Target, a sugar phosphate isomerase/epimerase family protein from Bacillales: VTPWPTAYSEILEWQWEEKLIPYWKKAADYAKEQGVKIAIELHAGILVHTPYTLLKLRAATNDAIGANLDPSHLWWQGIDPVAAIKILGRENAIHHFHAKDTYIDQENVNMYGLTDMQPYGNVQTRAWTFRTVGYGHNPQVWGEIISALRINGYDYVVSIEHEDPIMSIEEGFTKAVNNLKSVN
Starting binder, a 68-residue minibinder and the first reference: GEHIALFLNSDIIVKAVEDEDGDYTVYIYENGKRIDVIEVSSKDAKSAEAAVNLVVAKLFDTREIVVV

In silico complex, binder last:
């Protein structure tokens, strides 16, 4: 299976035109009528996974569509979260935010590739692992993220997710809260 | 399950914890001090995050956001 056949891009266009846009246009119209915002998590493996595809869907529907921005899913796609915040923030398209970190192990990336699909528990050999805030990227990076959110008008909650395979849930939440408060 | 949210512009922290019955106890902290405890039925919230979002919408910010 190759990611580069001409038919693949035609299939993607078909999925957008025939499935994705018709569904989300109805959902977005209803949400807007009800005064509700929709926050889509930009996750690798789905059609709406980058700032570009989010803004494409939003342009095809309406401004009830926006992002649930999670830096952890941006990092393992090679996307800088500060840049994503600026891009989406210019459009007032950041509706929700999840605070979850990703550790990128450059040595493993160089051996296996960033998108390598090893079992999640293989923490020593994976290219990337979801981590507690501050354990993938240092607090200065998280400070830049928080500043970018503020400058770009985001004034809602920062929701902490725990998917760290190295820490217990209690340790992870405690450390994430402390690290976020230190830069908030 | 559990879920925690904090606000960027205040020292409010909202924490939901699932109880034995599958309902949620939502604790609200301000400046590290617990200021409220709210019970949320599993009929009204299907996850700890949903329970937090419901409490936030009722008490702190009335915007309605559906996380997908």
């Amino acid at each position: 299976v190759t990611p580069w056949p001409t038919a693949y891009s035609e299939i993607l266009e078909w999925q957008w035109e025939e499935k994705l846009i018709p569904y989300w246009k109805k959902a977005a119209d209803y949400a807007k009528e009800q005064g509700v915002k929709i926050a889509i998590e930009l996750h690798a493996g789905i059609l709406v996974h980058t700032p570009y595809t989010l803004l494409k869907l939003r342009a095809a529907t309406n401004d009830a569509i926006g992002a649930n921005l999670d830096p952890s899913h941006l990092w393992w796609q090679g996307i800088d979260p500060v840049a994503a915040i600026k891009i989406l923030g210019r459009e007032n398209a950041i509706h929700h935010f999840h605070a979850k970190d990703t550790y990128i192990d450059q040595e493993n990336v160089n051996m296996y590739g960033l998108t390598d699909m090893q079992p999640y528990g293989n923490v020593q050999t994976r290219a990337w692992t979801f981590r507690t805030v501050g354990y993938g990227h240092n607090p200065q990076v998280w400070g830049e993220i928080i500043s970018a959110l503020r400058i770009n008008g985001y004034d809602y909650v920062v929701s902490i997710e725990h998917e760290d395979p190295i820490m217990s849930i209690e340790e992870g939440f405690t450390k994430a809260v402390n690290n976020l408060k230190s830069v908030n | 399950g559990e879920h925690i949210a904090l606000f960027l512009n205040s020292d409010i922290i909202v924490k939901a914890v699932e109880d034995e019955d599958g309902d949620y106890t939502v604790y609200i902290y301000e400046n590290g001090k617990r200021i409220d405890v709210i019970e949320v039925s599993s009929k009204d919230a299907k996850s700890a995050e949903a329970a937090v979002n419901l409490v936030v919408a009722k008490l702190f910010d009335t915007r309605e956001i559906v996380v997908v």

Every structure and every verdict on binding here is computed; no laboratory measurement of affinity supports them.

## Mutant 1: valine 66 to lysine, valine 68 to histidine

Both substitutions sit on the binder's last strand. Val66 packs on target Val36 and pairs through its backbone with target Lys37 and Ala39; Val68 pairs likewise with Ala39 and Glu41. The mutant is predicted to bind worse than the reference. Lys66 now reaches target His96 and His98, while His68 only grazes Glu41, and the listed strand pairing is gone at both positions. That loss probably matters, though the two changes cannot be separated.

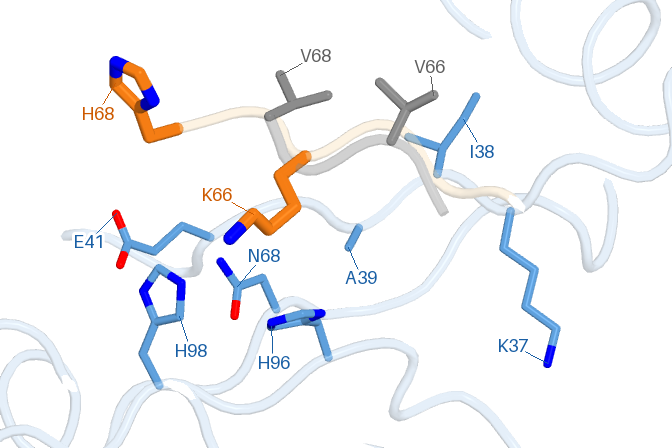
Valine 66 to lysine and valine 68 to histidine, with old side chains gray, new ones orange and target residues, including Lys37, Ala39, Glu41 and His98, blue. Each close-up shows one of several predicted models, with close polar atoms joined by dashes; a bond that most other predictions lack is treated as absent in the text.

## Mutant 2: glutamate 49 to alanine

Glu49, on the binder's helix, hydrogen-bonds to target His98, although it also lies near the like-charged target Glu161. This substitution is predicted to weaken binding. Ala49 has no steady contact with the target. Alanine's short, nonpolar side chain cannot replace the hydrogen bond, which likely outweighs any relief from the nearby like charge.

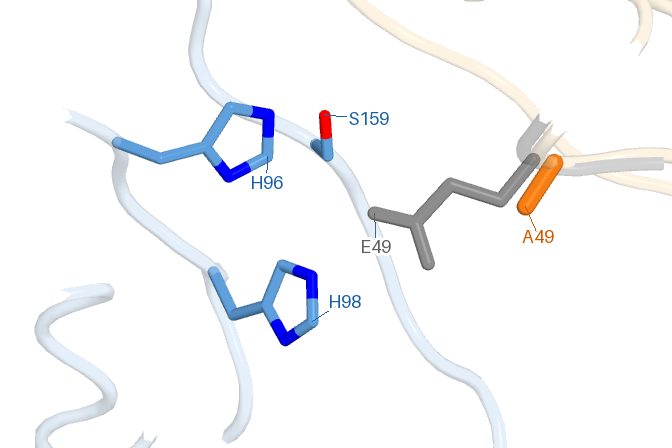
Glutamate 49 to alanine, near target His96, His98 and Ser159.

## Mutant 3: isoleucine 4 to lysine, aspartate 61 to asparagine

Ile4, on the binder's first strand, pairs with the backbone of target Ile160 and packs on Ile160, Phe173 and Val177. Asp61, in a loop, packs on target Tyr156. Together the substitutions are predicted to be deleterious. Lys4 keeps the backbone pairing but packs only on Phe173, and Asn61 loses Tyr156. A charged side chain probably suits this greasy patch poorly, but the share of each substitution is unknown.

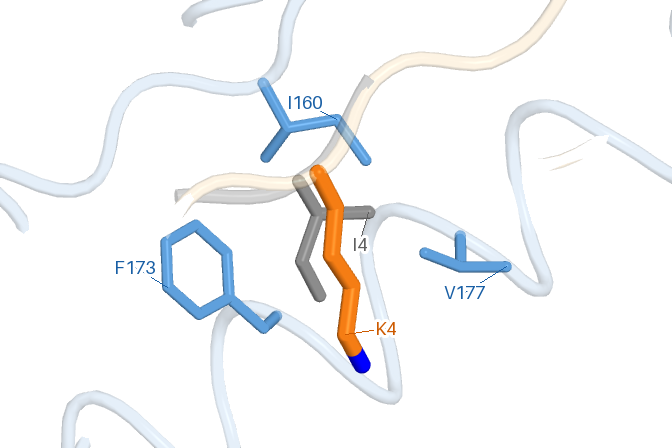
Isoleucine 4 to lysine, near target Ile160, Phe173 and Val177.

## Mutant 4: alanine 5 to isoleucine

Ala5, on the first strand, packs on target Val157. Its replacement is predicted to be neutral, so the reference stays as it is. Ile5 still packs on Val157 and adds Ser159, while binder Val56 lets go of Val157. The gain and the loss may simply offset each other.

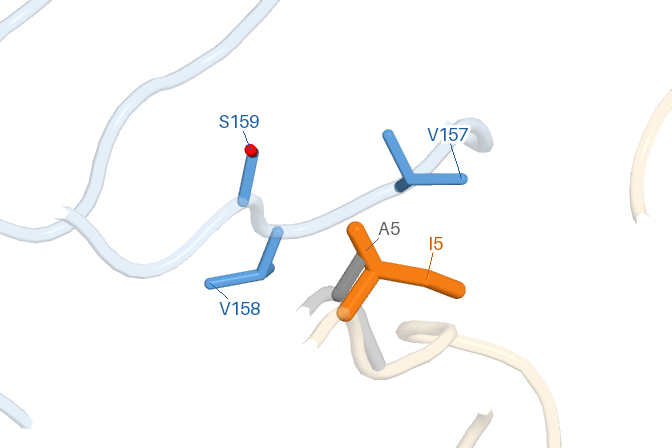
Alanine 5 to isoleucine, near target Val157, Val158 and Ser159.

## Mutant 5: arginine 63 to glutamate, valine 66 to isoleucine

Arg63, in the loop before the last strand, forms a salt bridge with target Asp155 and packs on Tyr156. Val66 packs on target Val36 and pairs with Lys37 and Ala39. The pair is predicted to strengthen binding, and both substitutions carry forward in the new reference. Glu63 now packs on target Gly35 and Lys37; Ile66 keeps all of valine's contacts. Glutamate's charge may suit Lys37, but nothing here shows which substitution brings the benefit.

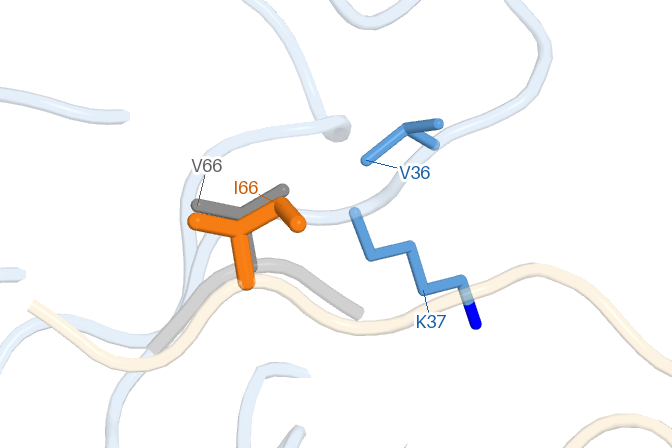
Valine 66 to isoleucine, near target Val36 and Lys37.

## Mutant 6: valine 68 to isoleucine

In this reference, Val68 pairs with the backbone of target Ala39 and Glu41 and packs on Ile40. The modelled affinity is essentially unchanged, and valine stays. Ile68 keeps the pairing but packs on target Trp24 and Ile38 instead. One greasy side chain replaces another, which plausibly explains the even result.

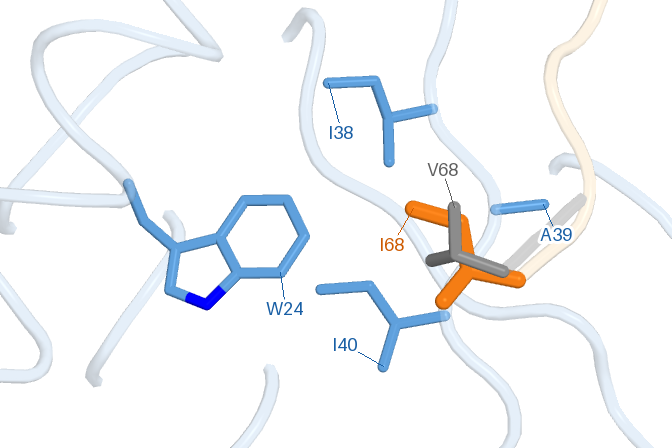
Valine 68 to isoleucine, near target Trp24, Ile38, Ala39 and Ile40.

## Mutant 7: valine 67 to serine

Val67, also on the last strand, packs on target Asn68 and His96. With serine, the modelled interface deteriorates. Ser67 makes only slight contact with Ala39, Asn68 and His96. Serine is smaller and more polar than valine, so it likely fills this spot less well.

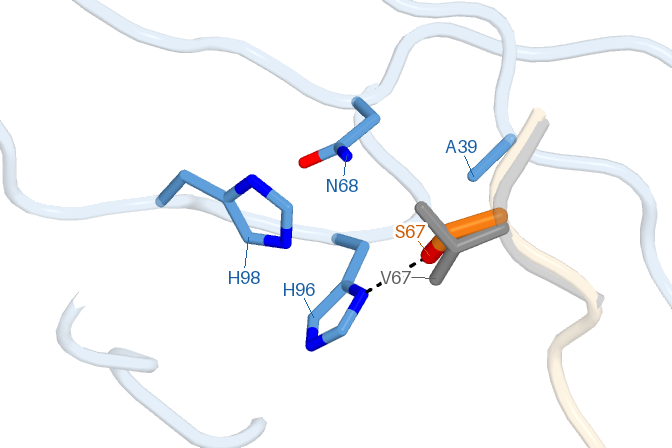
Valine 67 to serine, near target Ala39, Asn68, His96 and His98.

## Mutant 8: aspartate 11 to glutamate, glutamate 49 to tryptophan

Asp11, in a binder loop, lies at the fringe of target Lys181. Glu49 hydrogen-bonds to target His98. This mutant is predicted to bind far worse. Glu11 remains at the fringe of Lys181, whereas Trp49 packs on His96 and no longer bonds to His98. As with alanine 49, the lost hydrogen bond is a likely contributor, although two substitutions are in play.

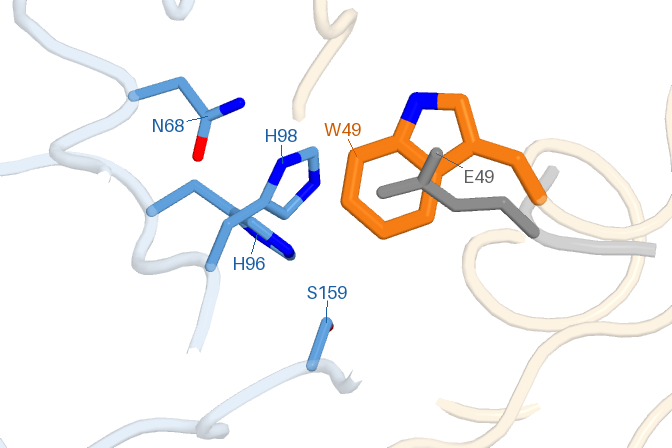
Glutamate 49 to tryptophan, near target Asn68, His96, His98 and Ser159.

## Mutant 9: phenylalanine 60 to methionine

Phe60, on the binder's helix, packs on target Tyr156. The substitution is predicted to be beneficial, and Met60 joins the reference. Met60 touches Tyr156 and also Asp155. Elsewhere, binder Asn9 gains a hydrogen bond to Asp155, Ile65 packs on Lys37 and Val68 packs on Trp24. Methionine's flexible side chain may settle more easily here than a rigid ring.

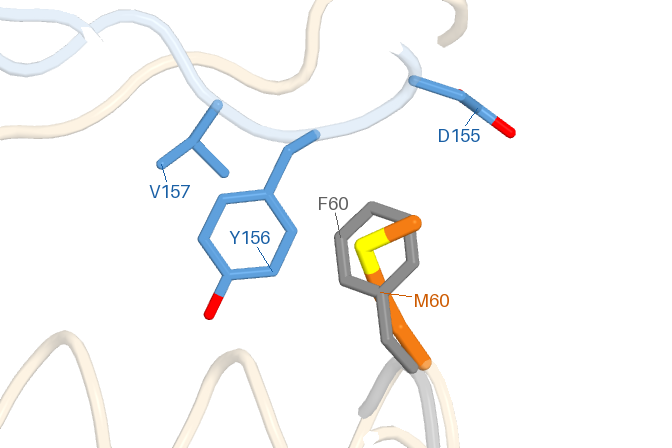
Phenylalanine 60 to methionine, near target Asp155, Tyr156 and Val157.

## Mutant 10: alanine 5 to leucine, leucine 6 to tryptophan

On the first strand, Ala5 packs on target Val157 and Ser159. Its neighbor Leu6 pairs with the backbone of Val158 and packs on Ile160 and Leu180. Affinity is expected to fall sharply. Leu5 keeps its contacts, and Trp6 even adds packing on Val158 and a hydrogen bond to Asn184. Yet binder Phe7 loses its backbone hydrogen bond to Asn184, and Asn9 loses Asp155. The added bulk may disturb these neighbors; the blame cannot be divided.

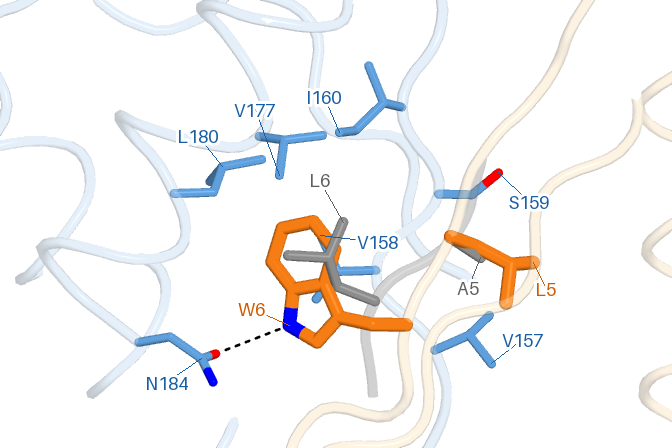
Alanine 5 to leucine and leucine 6 to tryptophan, near target Val157, Val158, Ile160, Leu180 and Asn184.

## Mutant 11: isoleucine 65 to proline

Ile65, at the start of the last strand, packs on target Lys37, His96 and Tyr156. Proline here is predicted to weaken binding. Pro65 keeps only Tyr156, and binder Asn9, Met60 and Glu63 each lose a contact too. Proline is rigid and generally fits poorly in a strand, a plausible cause of the wider losses.

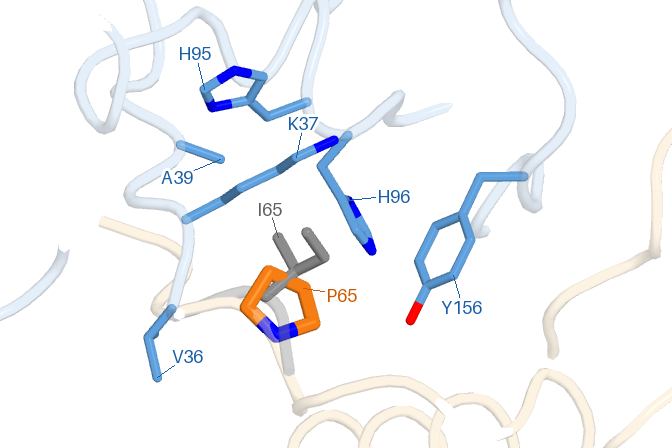
Isoleucine 65 to proline, near target Lys37, His95, His96 and Tyr156.

## Mutant 12: leucine 6 to isoleucine

Leu6 pairs with the backbone of target Val158 and packs on Ile160 and Leu180. Swapping it for isoleucine is predicted to make no real difference, and leucine stays. Ile6 keeps the pairing and Leu180, trading Ile160 for Val177. The two side chains are equally greasy and similar in size, which fits the result.

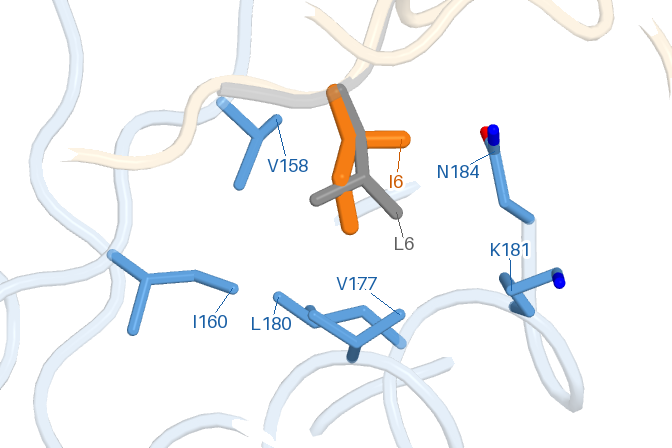
Leucine 6 to isoleucine, near target Val158, Ile160, Val177 and Leu180.

## Mutant 13: leucine 8 to glutamate, isoleucine 66 to phenylalanine

Leu8, in the loop after the first strand, packs on target Ile146, Leu149, Arg150 and Tyr154, and its backbone bonds to Arg150, Tyr156 and Asn184. Ile66 packs on Val36 and pairs with Lys37 and Ala39. The double mutant is predicted to bind far worse. Glu8 packs only on Leu149 and Val158 and loses the backbone bonds, while Phe66 keeps its contacts. The contacts therefore point toward position 8, where a charge probably suits the greasy surroundings poorly, without proving it.

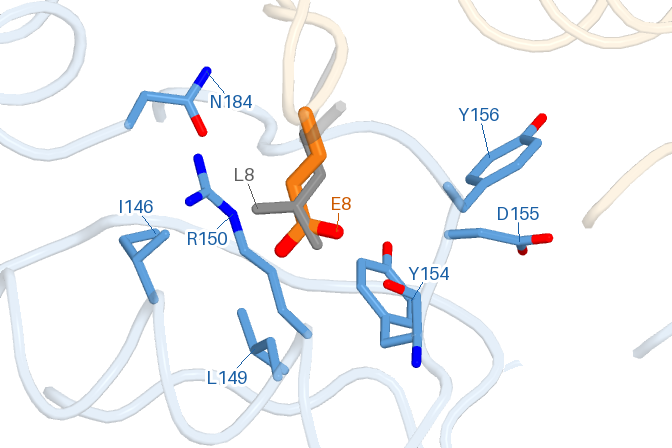
Leucine 8 to glutamate, near target Ile146, Leu149, Arg150, Tyr154 and Asn184.

## Mutant 14: valine 56 to phenylalanine, isoleucine 66 to leucine

Val56, on the helix, packs on target Tyr156 and Val157. Ile66 packs on Val36 and pairs with Lys37 and Ala39. Computed binding weakens greatly. Phe56 touches the same residues as valine, and Leu66 keeps the pairing but drops Val36. Binder Leu8 also loses its backbone bonds to Arg150 and Asn184. Phenylalanine's extra bulk may shift the neighbors, but the substitutions are not tested apart.

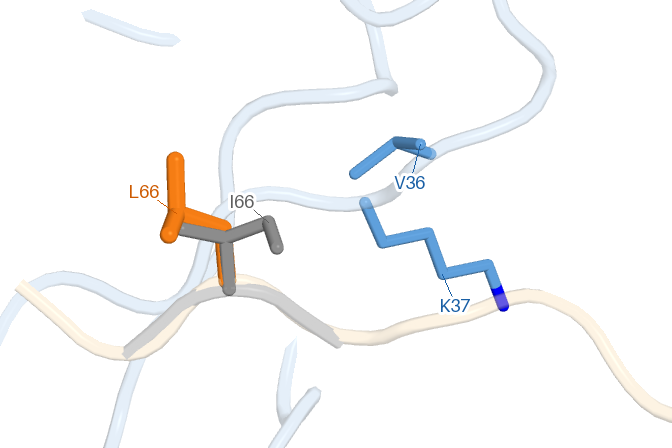
Isoleucine 66 to leucine, near target Val36 and Lys37.

## Mutant 15: leucine 6 to serine, aspartate 11 to proline

Leu6 packs on target Ile160 and Leu180 besides pairing with Val158; Asp11 only skirts Lys181. The combination is predicted to be strongly deleterious. Ser6 retains the backbone pairing but none of the packing, and Pro11 has no steady contact. Losing a greasy side chain at position 6 is a likely factor, though proline's part remains open.

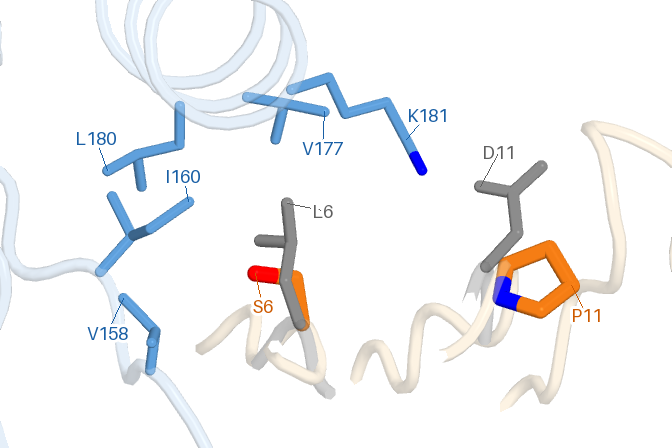
Leucine 6 to serine and aspartate 11 to proline, near target Val158, Ile160, Leu180 and Lys181.

## Mutant 16: asparagine 9 to histidine, glutamate 64 to isoleucine

Asn9, in the loop after the first strand, hydrogen-bonds to target Arg150 and Asp155. Glu64, beside the last strand, pairs with Lys37 through its backbone. Together these substitutions are predicted to be neutral, and neither is kept. His9 packs on Arg150 and Asp155 instead of hydrogen-bonding, and Ile64 preserves the backbone pairing. Largely conserved contacts may explain the tie.

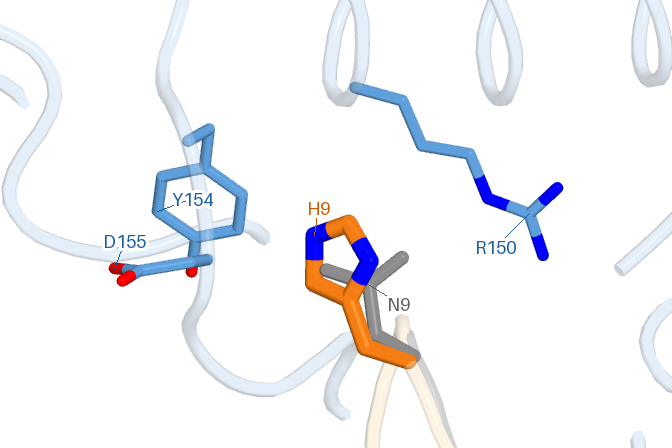
Asparagine 9 to histidine, near target Arg150, Tyr154 and Asp155.

## Mutant 17: leucine 8 to serine

Leu8 has the same broad packing and backbone bonds as before, now tested by a single substitution. Serine is expected to reduce affinity. Ser8 keeps a backbone bond to Arg150 and gains a side-chain bond to the backbone of Tyr156, but all the packing disappears, as do Asn9's hydrogen bonds. A small polar side chain probably cannot make up for leucine's greasy contact.

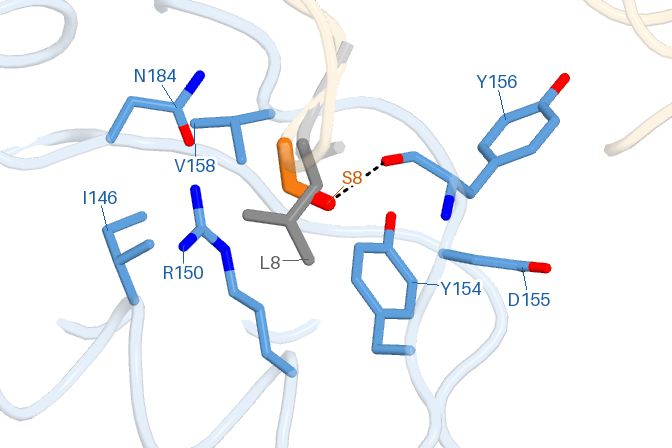
Leucine 8 to serine, near target Ile146, Arg150, Tyr154, Tyr156 and Asn184.

## Mutant 18: phenylalanine 7 to tryptophan, leucine 8 to glutamate

Phe7, at the end of the first strand, packs on target Val157 and bonds through its backbone to Asn184. Leu8 fills its usual greasy site. The mutant is predicted to bind far worse than the reference. Trp7 keeps Val157 but loses Asn184; Glu8 keeps Ile146 and a backbone bond to Asn184, losing most other contacts. Charge at position 8 is again a plausible cause, with tryptophan's share unresolved.

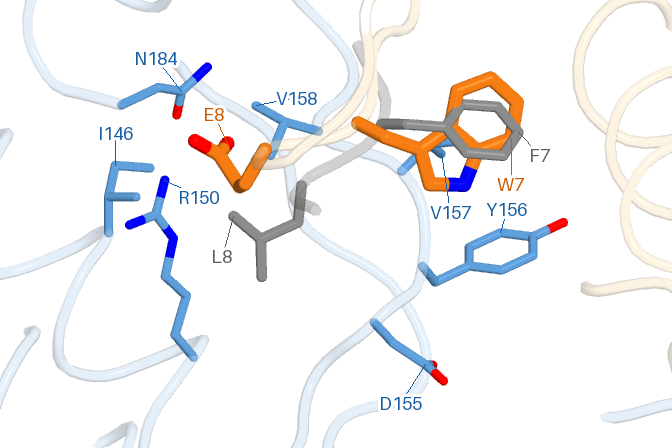
Phenylalanine 7 to tryptophan and leucine 8 to glutamate, near target Ile146, Arg150, Val157 and Asn184.

## The best design

The reference from mutant 9 remains the best. It carries glutamate 63, isoleucine 66 and methionine 60, and is predicted to bind far better than the starting binder.

Final binder: GEHIALFLNSDIIVKAVEDEDGDYTVYIYENGKRIDVIEVSSKDAKSAEAAVNLVVAKLMDTEEIIVV

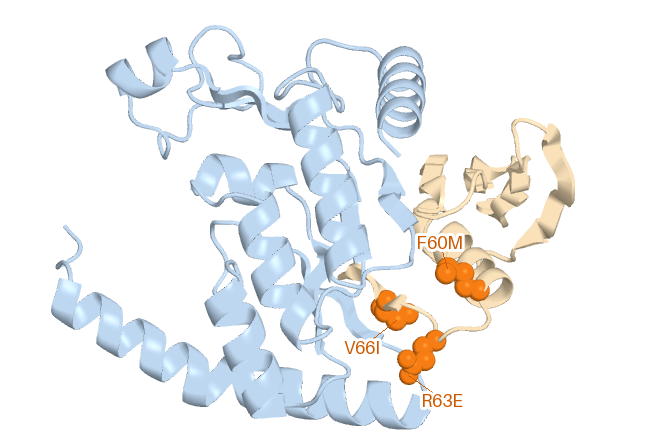
The whole final complex, with the target pale blue, the binder pale orange and the side chains that differ from the start shown as orange spheres.

## What this target wants from a binder

The predictions favor a binder that lays two strands against the target. The first strand pairs with target Val158 and Ile160, the last with Lys37, Ala39 and Glu41.

On the first strand, position 6 wants a greasy side chain: leucine and isoleucine score alike, while serine and tryptophan appear only in much weaker pairs. Position 5 accepts alanine or isoleucine. Position 4 seems to favor isoleucine over lysine, though that test included a second change. Leucine 8 is the clearest anchor: serine alone weakens predicted binding, and glutamate appears in two much weaker pairs.

On the last strand, valine 67 is favored over serine, isoleucine 65 over proline, and position 68 takes valine or isoleucine. Isoleucine 66 arrives together with glutamate 63, so their separate merits stay unknown.

On the helix, keep glutamate 49 for target His98 and methionine 60 beside Asp155 and Tyr156. Avoid charge or small polar groups in greasy sites, proline at position 65, and, more tentatively, extra bulk where the fit is already close.